Q: What surface does this 71-residue minibinder cover on its target, the bacterial transcriptional regulator LrpC?

Target sequence: MNAIDDVDQRILDVLLTDSRISLKQLAEQVGLSAPSVSERLRRLEERGVIRQYTVDLDPKALGYPLQAIVRVRPMPGKLHIVQRLIEEIPQISECDKVTGEDCFIARLFVQSIDQLDQILDRVADHAETNTAIVKAQPVRRRAPPVARGV

Starting binder: GNEELRREIRRWLVRAKRKYELLRRRGKNRRLLRRANILFRYLEFLLSNGEDEEEMRRAFEQAKEMMKKIQ

A model of the two together, with the target as the first chain:
């Protein structure tokens, strides 16, 4: 059982705001010695609580002004072909395979509705698609809170 | 600003979506219908987020032309 105690939670809360914080500053903020924080970080990483340190990029700055959510429903017998095609599309930033019969929910970043249509053509022989264009993101992707009793 | 255009687009979308549903039930023109649906969603996006009247008019004309093409 991988317990996350109150100190671990404070460390994680700081890192979720500023992951470039120095070990010294992190230790100061959570009220521990630097060696103690370092050991806790090592354990959190070893246990996979902290998966990785990455960057969050603005898709508009990368040249993608439009964001779409597309439901992809493979035709009977076409699930694996559709999944493979989805995996090959770089504009798909994430895709969940959800419960129910043969449904994928994909998030795409595209330069235009013409590009979106061209991308969907790649799966069109094997799947139906239903598109929504994102108007706003009231909540950006973020980690869920640590659950009580973990 | 451009309230009359926006109201015209909203009214047209209501009618166009009804026609779209009737056409979709025929099971024909799947590629054209997919494109029409994307244009509907783009118009909805522009109504909510767009400030460029010329782009809104252009997208509106594209959507109208697409719906005329679908038999």
């Amino acid at each position: 059982m991988n317990a996350i105690d109150d100190v671990d939670q404070r460390i994680l809360d700081v890192l979720l705001t500023d992951s470039r914080i120095s070990l010294k500053q992190l230790a100061e903020q959570v009220g521990l010695s630097a060696p103690s924080v370092s050991e806790r970080l090592r354990r959190l990483e070893e246990r996979g609580v902290i998966r990785q340190y990455t960057v969050d990029l603005d898709p508009k700055a990368l040249g993608y002004p439009l964001q779409a959510i597309v439901r992809v429903r493979p035709m009977p017998g076409k699930l694996h072909i559709v999944q493979r095609l989805i995996e090959e599309i770089p504009q798909i930033s994430e895709c969940d395979k959800v419960t129910g019969e043969d449904c994928f929910i994909a998030r795409l970043f595209v330069q235009s509705i013409d590009q979106l249509d061209q991308i969907l053509d790649r799966v069109a022989d094997h799947a139906e698609t239903n598109t929504a264009i994102v108007k706003a993101q009231p909540v950006r992707r973020r980690a869920p809170p640590v659950a009580r009793g973990v | 600003g451009n309230e009359e255009l926006r109201r015209e687009i909203r009214r047209w979308l209501v009618r166009a979506k009804r026609k779209y549903e009737l056409l979709r039930r025929r099971g024909k023109n799947r590629r054209l219908l997919r494109r029409a649906n994307i244009l509907f969603r783009y118009l909805e996006f522009l109504l909510s987020n767009g400030e460029d009247e010329e782009e809104m008019r252009r997208a509106f004309e594209q959507a109208k032309e697409m719906m005329k093409k679908i038999q």

A: It covers an acidic helix running from I113 to A124, the strand residues L66 and T129 to I133, and a loop bearing K135. L66 and all residues numbered above 100 belong to the target; the others are the binder's, on its second helix unless noted. All structures and binding outcomes here come from computation, not measurement.

Q: The baseline is the best design so far, initially the starting binder. The first trial is F45E with N49Q. Would dropping it mean missing a better predicted binder?

A: No, predicted binding falls sharply. In the baseline, F45 rests against L66 and I133, and N49 hydrogen-bonds to the K135 backbone. The variant has no reliable pose, so its contacts are unknown, but a charged glutamate plausibly suits that hydrophobic patch poorly.

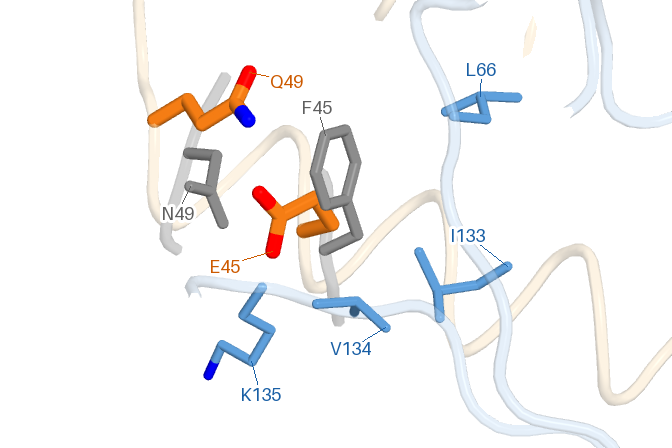
F45E and N49Q near target L66, I133 and K135, with old side chains gray, new ones orange and target residues blue. Each close-up shows one of several predicted models, with close polar atoms joined by dashes; the text counts only contacts that most of the models share.

Q: If R31Q with R35T were built, would it be expected to beat the baseline?

A: Probably not; it is predicted to fall short. R31 forms a salt bridge with D121, which Q31 only grazes. T35 keeps R35's contact with D117 and adds a hydrogen bond to it, but removing two positive charges beside an acidic helix likely costs more.

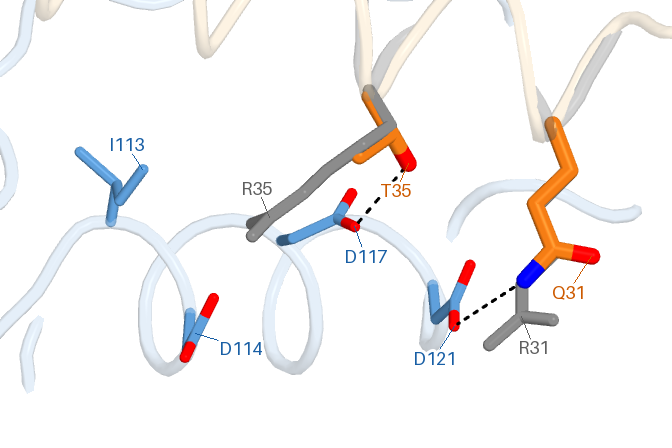
R31Q and R35T near target D117 and D121.

Q: How does modelled binding shift, if at all, with R41M and N49W?

A: It shifts downward. M41 lies against I133 as R41 does, while W49 loses the backbone hydrogen bond to K135 and hardly reaches that residue. The lost bond is a likely cause, though the two changes aren't tested separately.

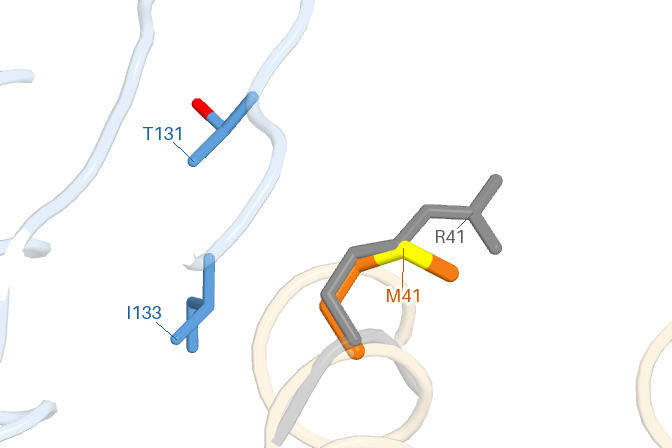
R41M near target T131 and I133.

Q: Do R31I and R34Q make the binder stickier in the prediction?

A: No, it is predicted to be less sticky. R31's salt bridge to D121 disappears, as do R34's to D117 and D121. I31 merely brushes A124 and D125, and Q34 bonds to the T129 backbone instead. New hydrogen bonds from R30 and S48 apparently cannot make up for the lost charge pairing.

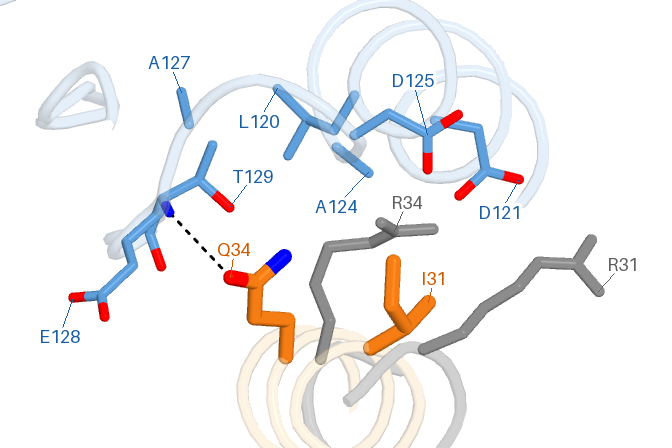
R31I and R34Q near target D121, A124, D125 and T129.

Q: Classify R34L with N49H by predicted affinity: enhancing, reducing or neutral.

A: Affinity-reducing, as modelled. H49 preserves the bond to the K135 backbone. L34 keeps contact with L120 but cannot pair with D117 or D121, which suggests that position 34 needs a polar tip as well as a greasy stem.

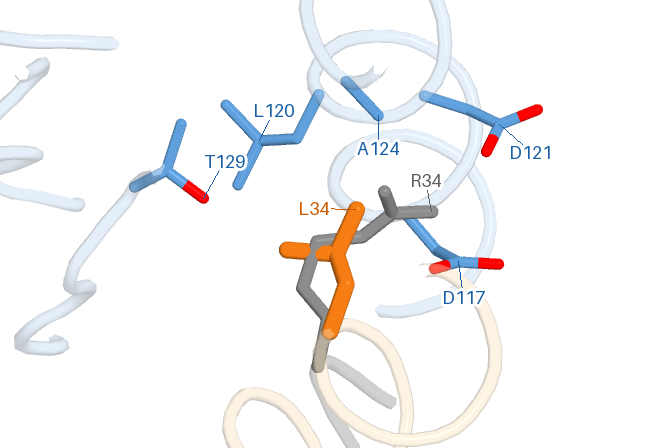
R34L near target D117, L120 and D121.

Q: Suppose I skip R35E with I38K. Do I miss a better predicted binder?

A: No, computed binding drops steeply. R35 sits against D117, and I38 against I113 and D117. No trustworthy pose emerges for the variant. Glutamate may repel the aspartate, and lysine would bring a charge up against hydrophobic I113.

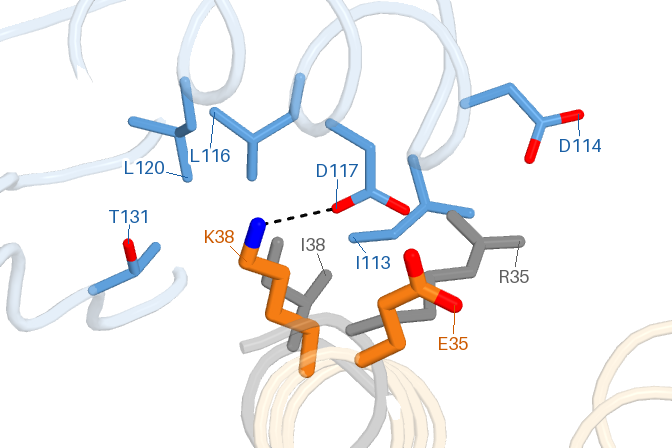
R35E and I38K near target I113, D114 and D117.

Q: Would a variant with R41Y and N49W be expected to outdo the baseline?

A: Probably not; it is predicted to fall far short. Aromatic rings replace R41, which touches I133, and N49, which bonds to K135, and the model finds no dependable pose. N49W does less harm alongside M41, so tyrosine seems the poorer fit at 41, at least in this pairing.

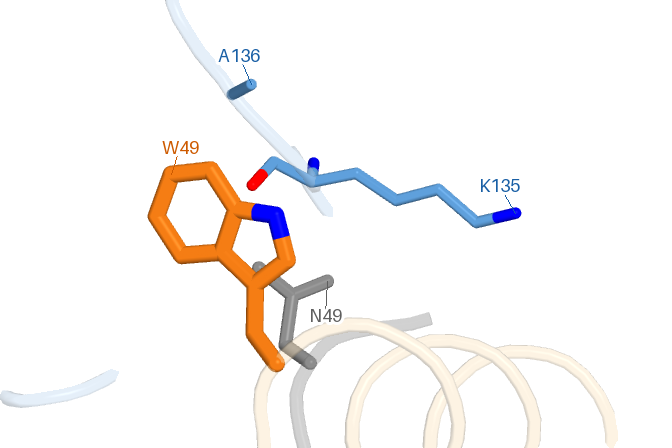
N49W near target K135 and A136.

Q: Which way does predicted binding move with N37H and R41W?

A: Downward. N37 only skims N130 and T131, and H37 makes no lasting contact. W41 still leans on I133, but I38 loses contact with D117. The bulky ring may disturb the fit, although the contacts give no clear explanation.

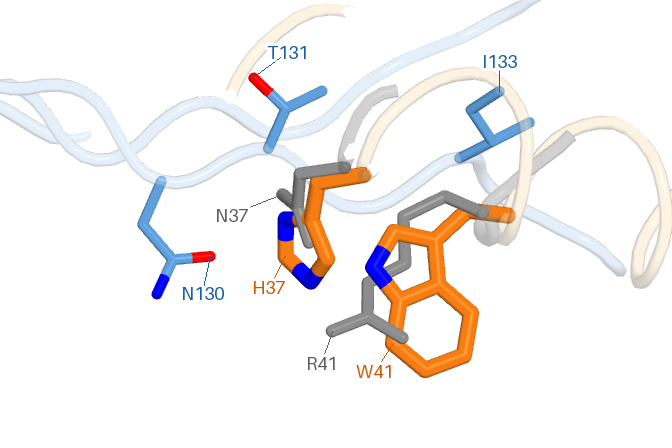
N37H and R41W near target N130, T131 and I133.

Q: Is the binder modelled as stickier with R34Q and R41N?

A: No, about equally sticky in the model, so the baseline stays. Q34 replaces the salt bridges to D117 and D121 with hydrogen bonds and still touches L120. N41 gives up I133 to bond with the T131 backbone, as N37 now does too, and I38 gains L116 and T131. These gains may offset the lost charges.

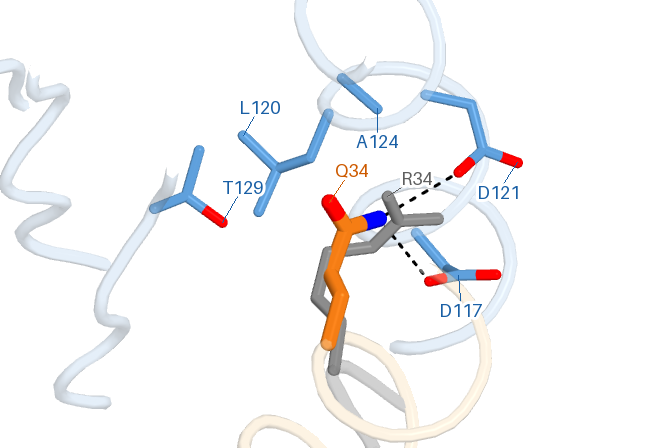
R34Q near target D117, L120 and D121.

Q: How would you class N37Q with F45Y for predicted affinity?

A: Affinity-enhancing, by prediction, and both changes enter the baseline. Where N37 scarcely reaches the strand, the longer Q37 hydrogen-bonds to N130 and the T131 backbone. Y45 retains the ring's contacts with L66 and I133. R41 also bonds to the T131 backbone, and I38 gains L116 and T131. A better grip on the strand is a plausible reason, but neither change is isolated.

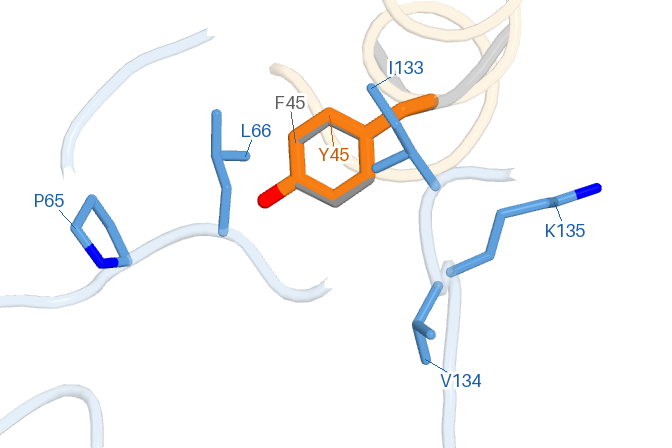
F45Y near target L66, I133 and K135.

Q: If I leave out R30V with R41L, am I passing over a better predicted binder?

A: No, predicted binding declines. In the new baseline, R30 hydrogen-bonds to the backbone of A124 and A127; V30 has no stable contact. L41 touches T131 and I133 but cannot supply R41's backbone bond, and Q37 loses both its hydrogen bonds. The weakened network along the strand may be what matters.

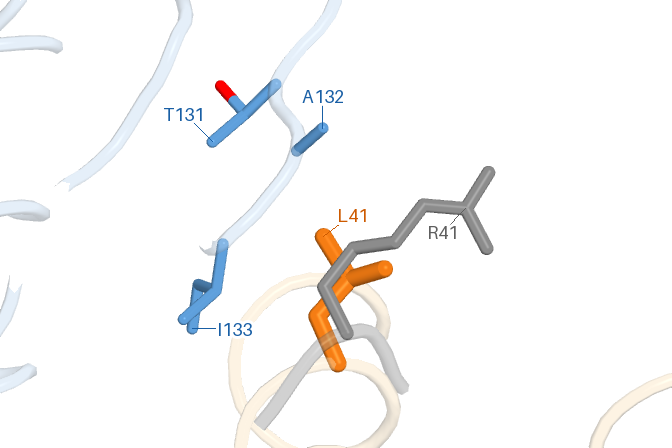
R41L near target T131, A132 and I133.

Q: Once built, would R41L with Q62V be predicted to beat the baseline?

A: Probably not; the model puts it behind. L41 now barely meets T131 and I133, and Q37 again loses its bond to T131. On the binder's third helix, Q62 grazes I113, and V62 is similarly loose against S112 to D114. Both leucine variants suggest that position 41 helps support Q37.

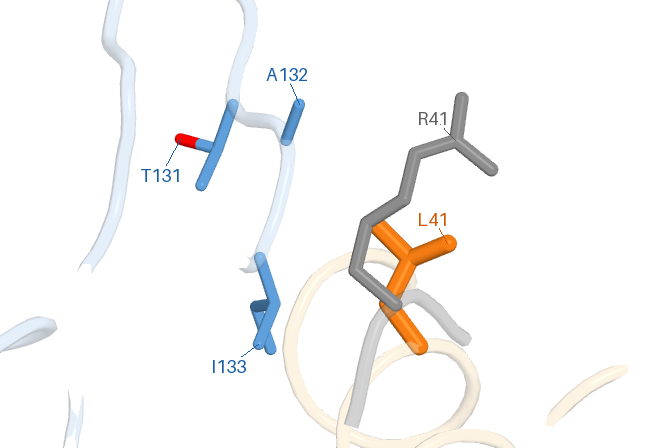
R41L near target T131, A132 and I133.

Q: What shift in computed binding comes with Q37N and I38V?

A: A downward one. The shorter N37 loses its hold on N130 and T131. I38 nestles among I113, L116, D117 and T131, whereas V38 reaches only I113. Each side chain loses just one carbon, so reach appears to matter here.

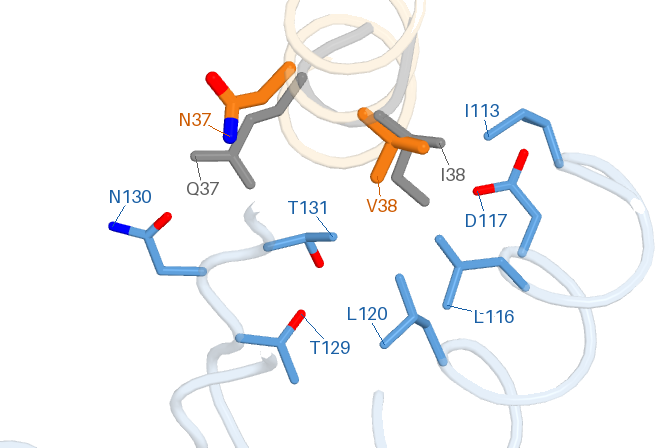
Q37N and I38V near target I113, L116, N130 and T131.

Q: Do Y42F and M66F add any predicted stickiness?

A: No, predicted binding is about the same, and neither is kept. F42 touches L66, I113 and I133 just as Y42 does, so the hydroxyl looks dispensable. The binder's position 66, on the third helix, makes no persistent contact with either side chain.

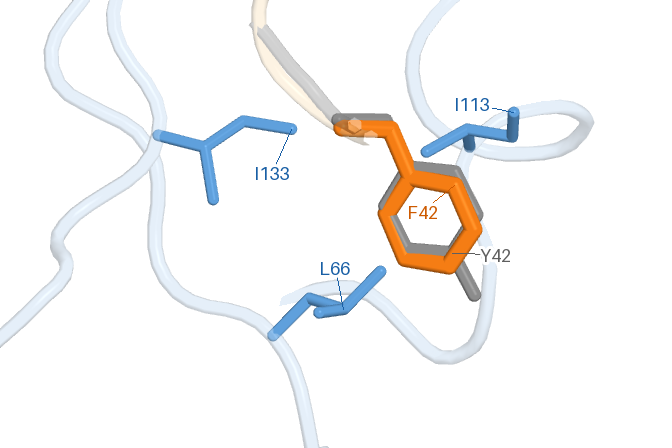
Y42F near target L66, I113 and I133.

Q: Is R31G with R34Y predicted to be affinity-enhancing, affinity-reducing or neutral?

A: Strongly affinity-reducing, in the prediction. G31 forfeits R31's salt bridges, here to D121 and D125, and glycine may also loosen the helix. Y34 lies against L120, D121 and A124 and hydrogen-bonds to D121, but loses both of R34's salt bridges. Stripping so much charge pairing probably explains the drop.

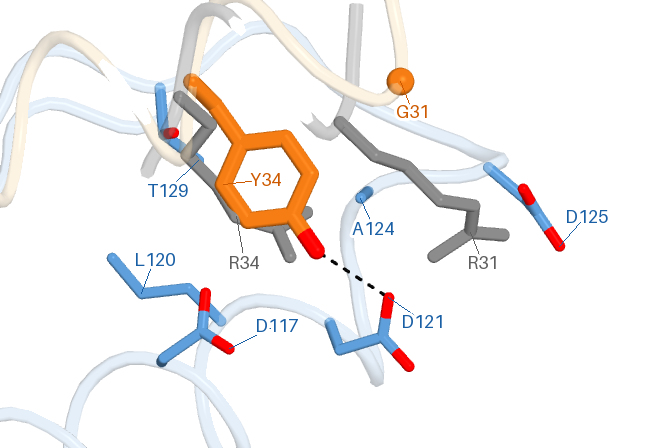
R31G and R34Y near target D117, D121 and D125.

Q: Would setting aside R30P with Y42F mean missing a better predicted binder?

A: Yes, keep it; it is predicted to bind better and becomes the baseline. P30 gives up R30's backbone bonds, and F42 keeps L66 and I113 but not I133. R41's bond to T131 also goes, while Q37 settles against T131 and Q62 bonds to the I113 backbone. The contacts don't fully explain the gain. Proline may steady the start of the helix, but it is never tried alone.

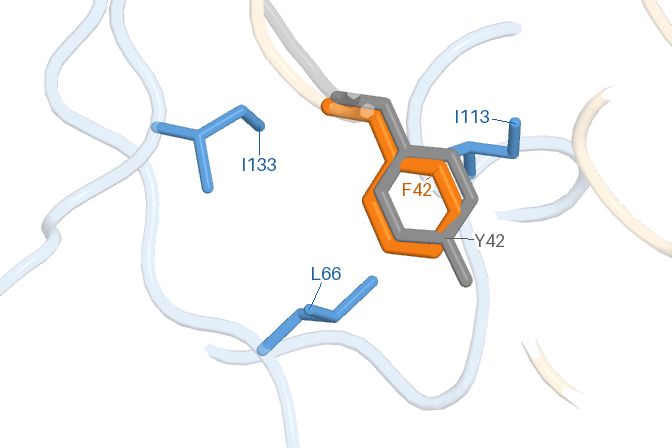
Y42F near target L66, I113 and I133.

Q: Would S48A with M66F be expected to surpass that baseline?

A: Probably not; it is predicted to trail by a wide margin. A48 touches K135 as S48 does. The binder's M66 now rests on I113 and D117, contacts that F66 fails to hold, and Q37 packs less against the strand. M66F may be costly only once methionine joins the interface, though S48A could contribute.

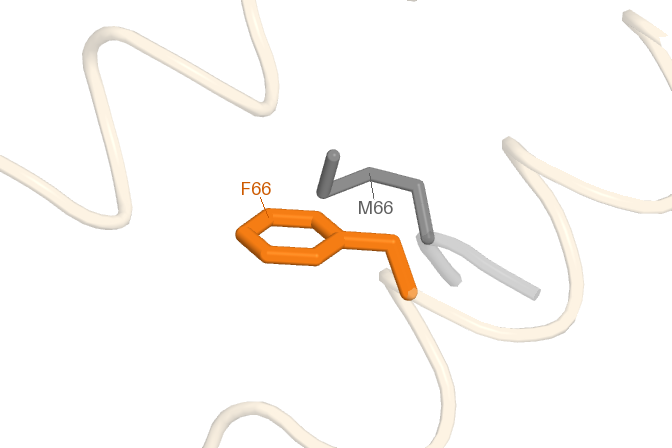
M66F, with the old binder laid onto the new pose and no target residue close enough to draw.

Q: Which design comes out best overall?

A: The one carrying R30P, N37Q, Y42F and F45Y. It is predicted to bind far better than the starting binder, with a confidently modelled interface.

Final binder: GNEELRREIRRWLVRAKRKYELLRRRGKNPRLLRRAQILFRFLEYLLSNGEDEEEMRRAFEQAKEMMKKIQ

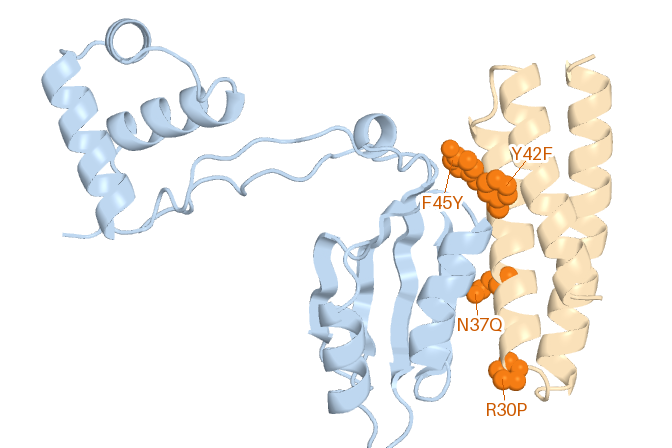
The whole final complex, with the target pale blue, the binder pale orange and side chains that differ from the start as orange spheres.

Q: What does this target want from a binder?

A: The predictions favor positive charge along its acidic helix: R31, R34 and R35 pair with D117, D121 and D125, and the third helix adds K69 against D114. Glutamine at 34 is tolerated alongside N41. In the middle, they favor a full-sized isoleucine at 38 and aromatic rings at 42 and 45 over the patch formed by L66, I113 and I133.

Around the edges, they favor polar groups that reach the target's backbone: Q37 to T131, N49 to K135 and Q62 to I113. The best design also keeps proline at 30, arginine at 41, serine at 48 and methionine at 66.

Because the changes come in pairs, individual blame is uncertain. Still, the predictions argue against losing R31, charging positions 38 or 45, putting an acid at 35, shortening 37 and 38, and placing hydrophobic or aromatic residues at 34 or 41 or tryptophan at 49.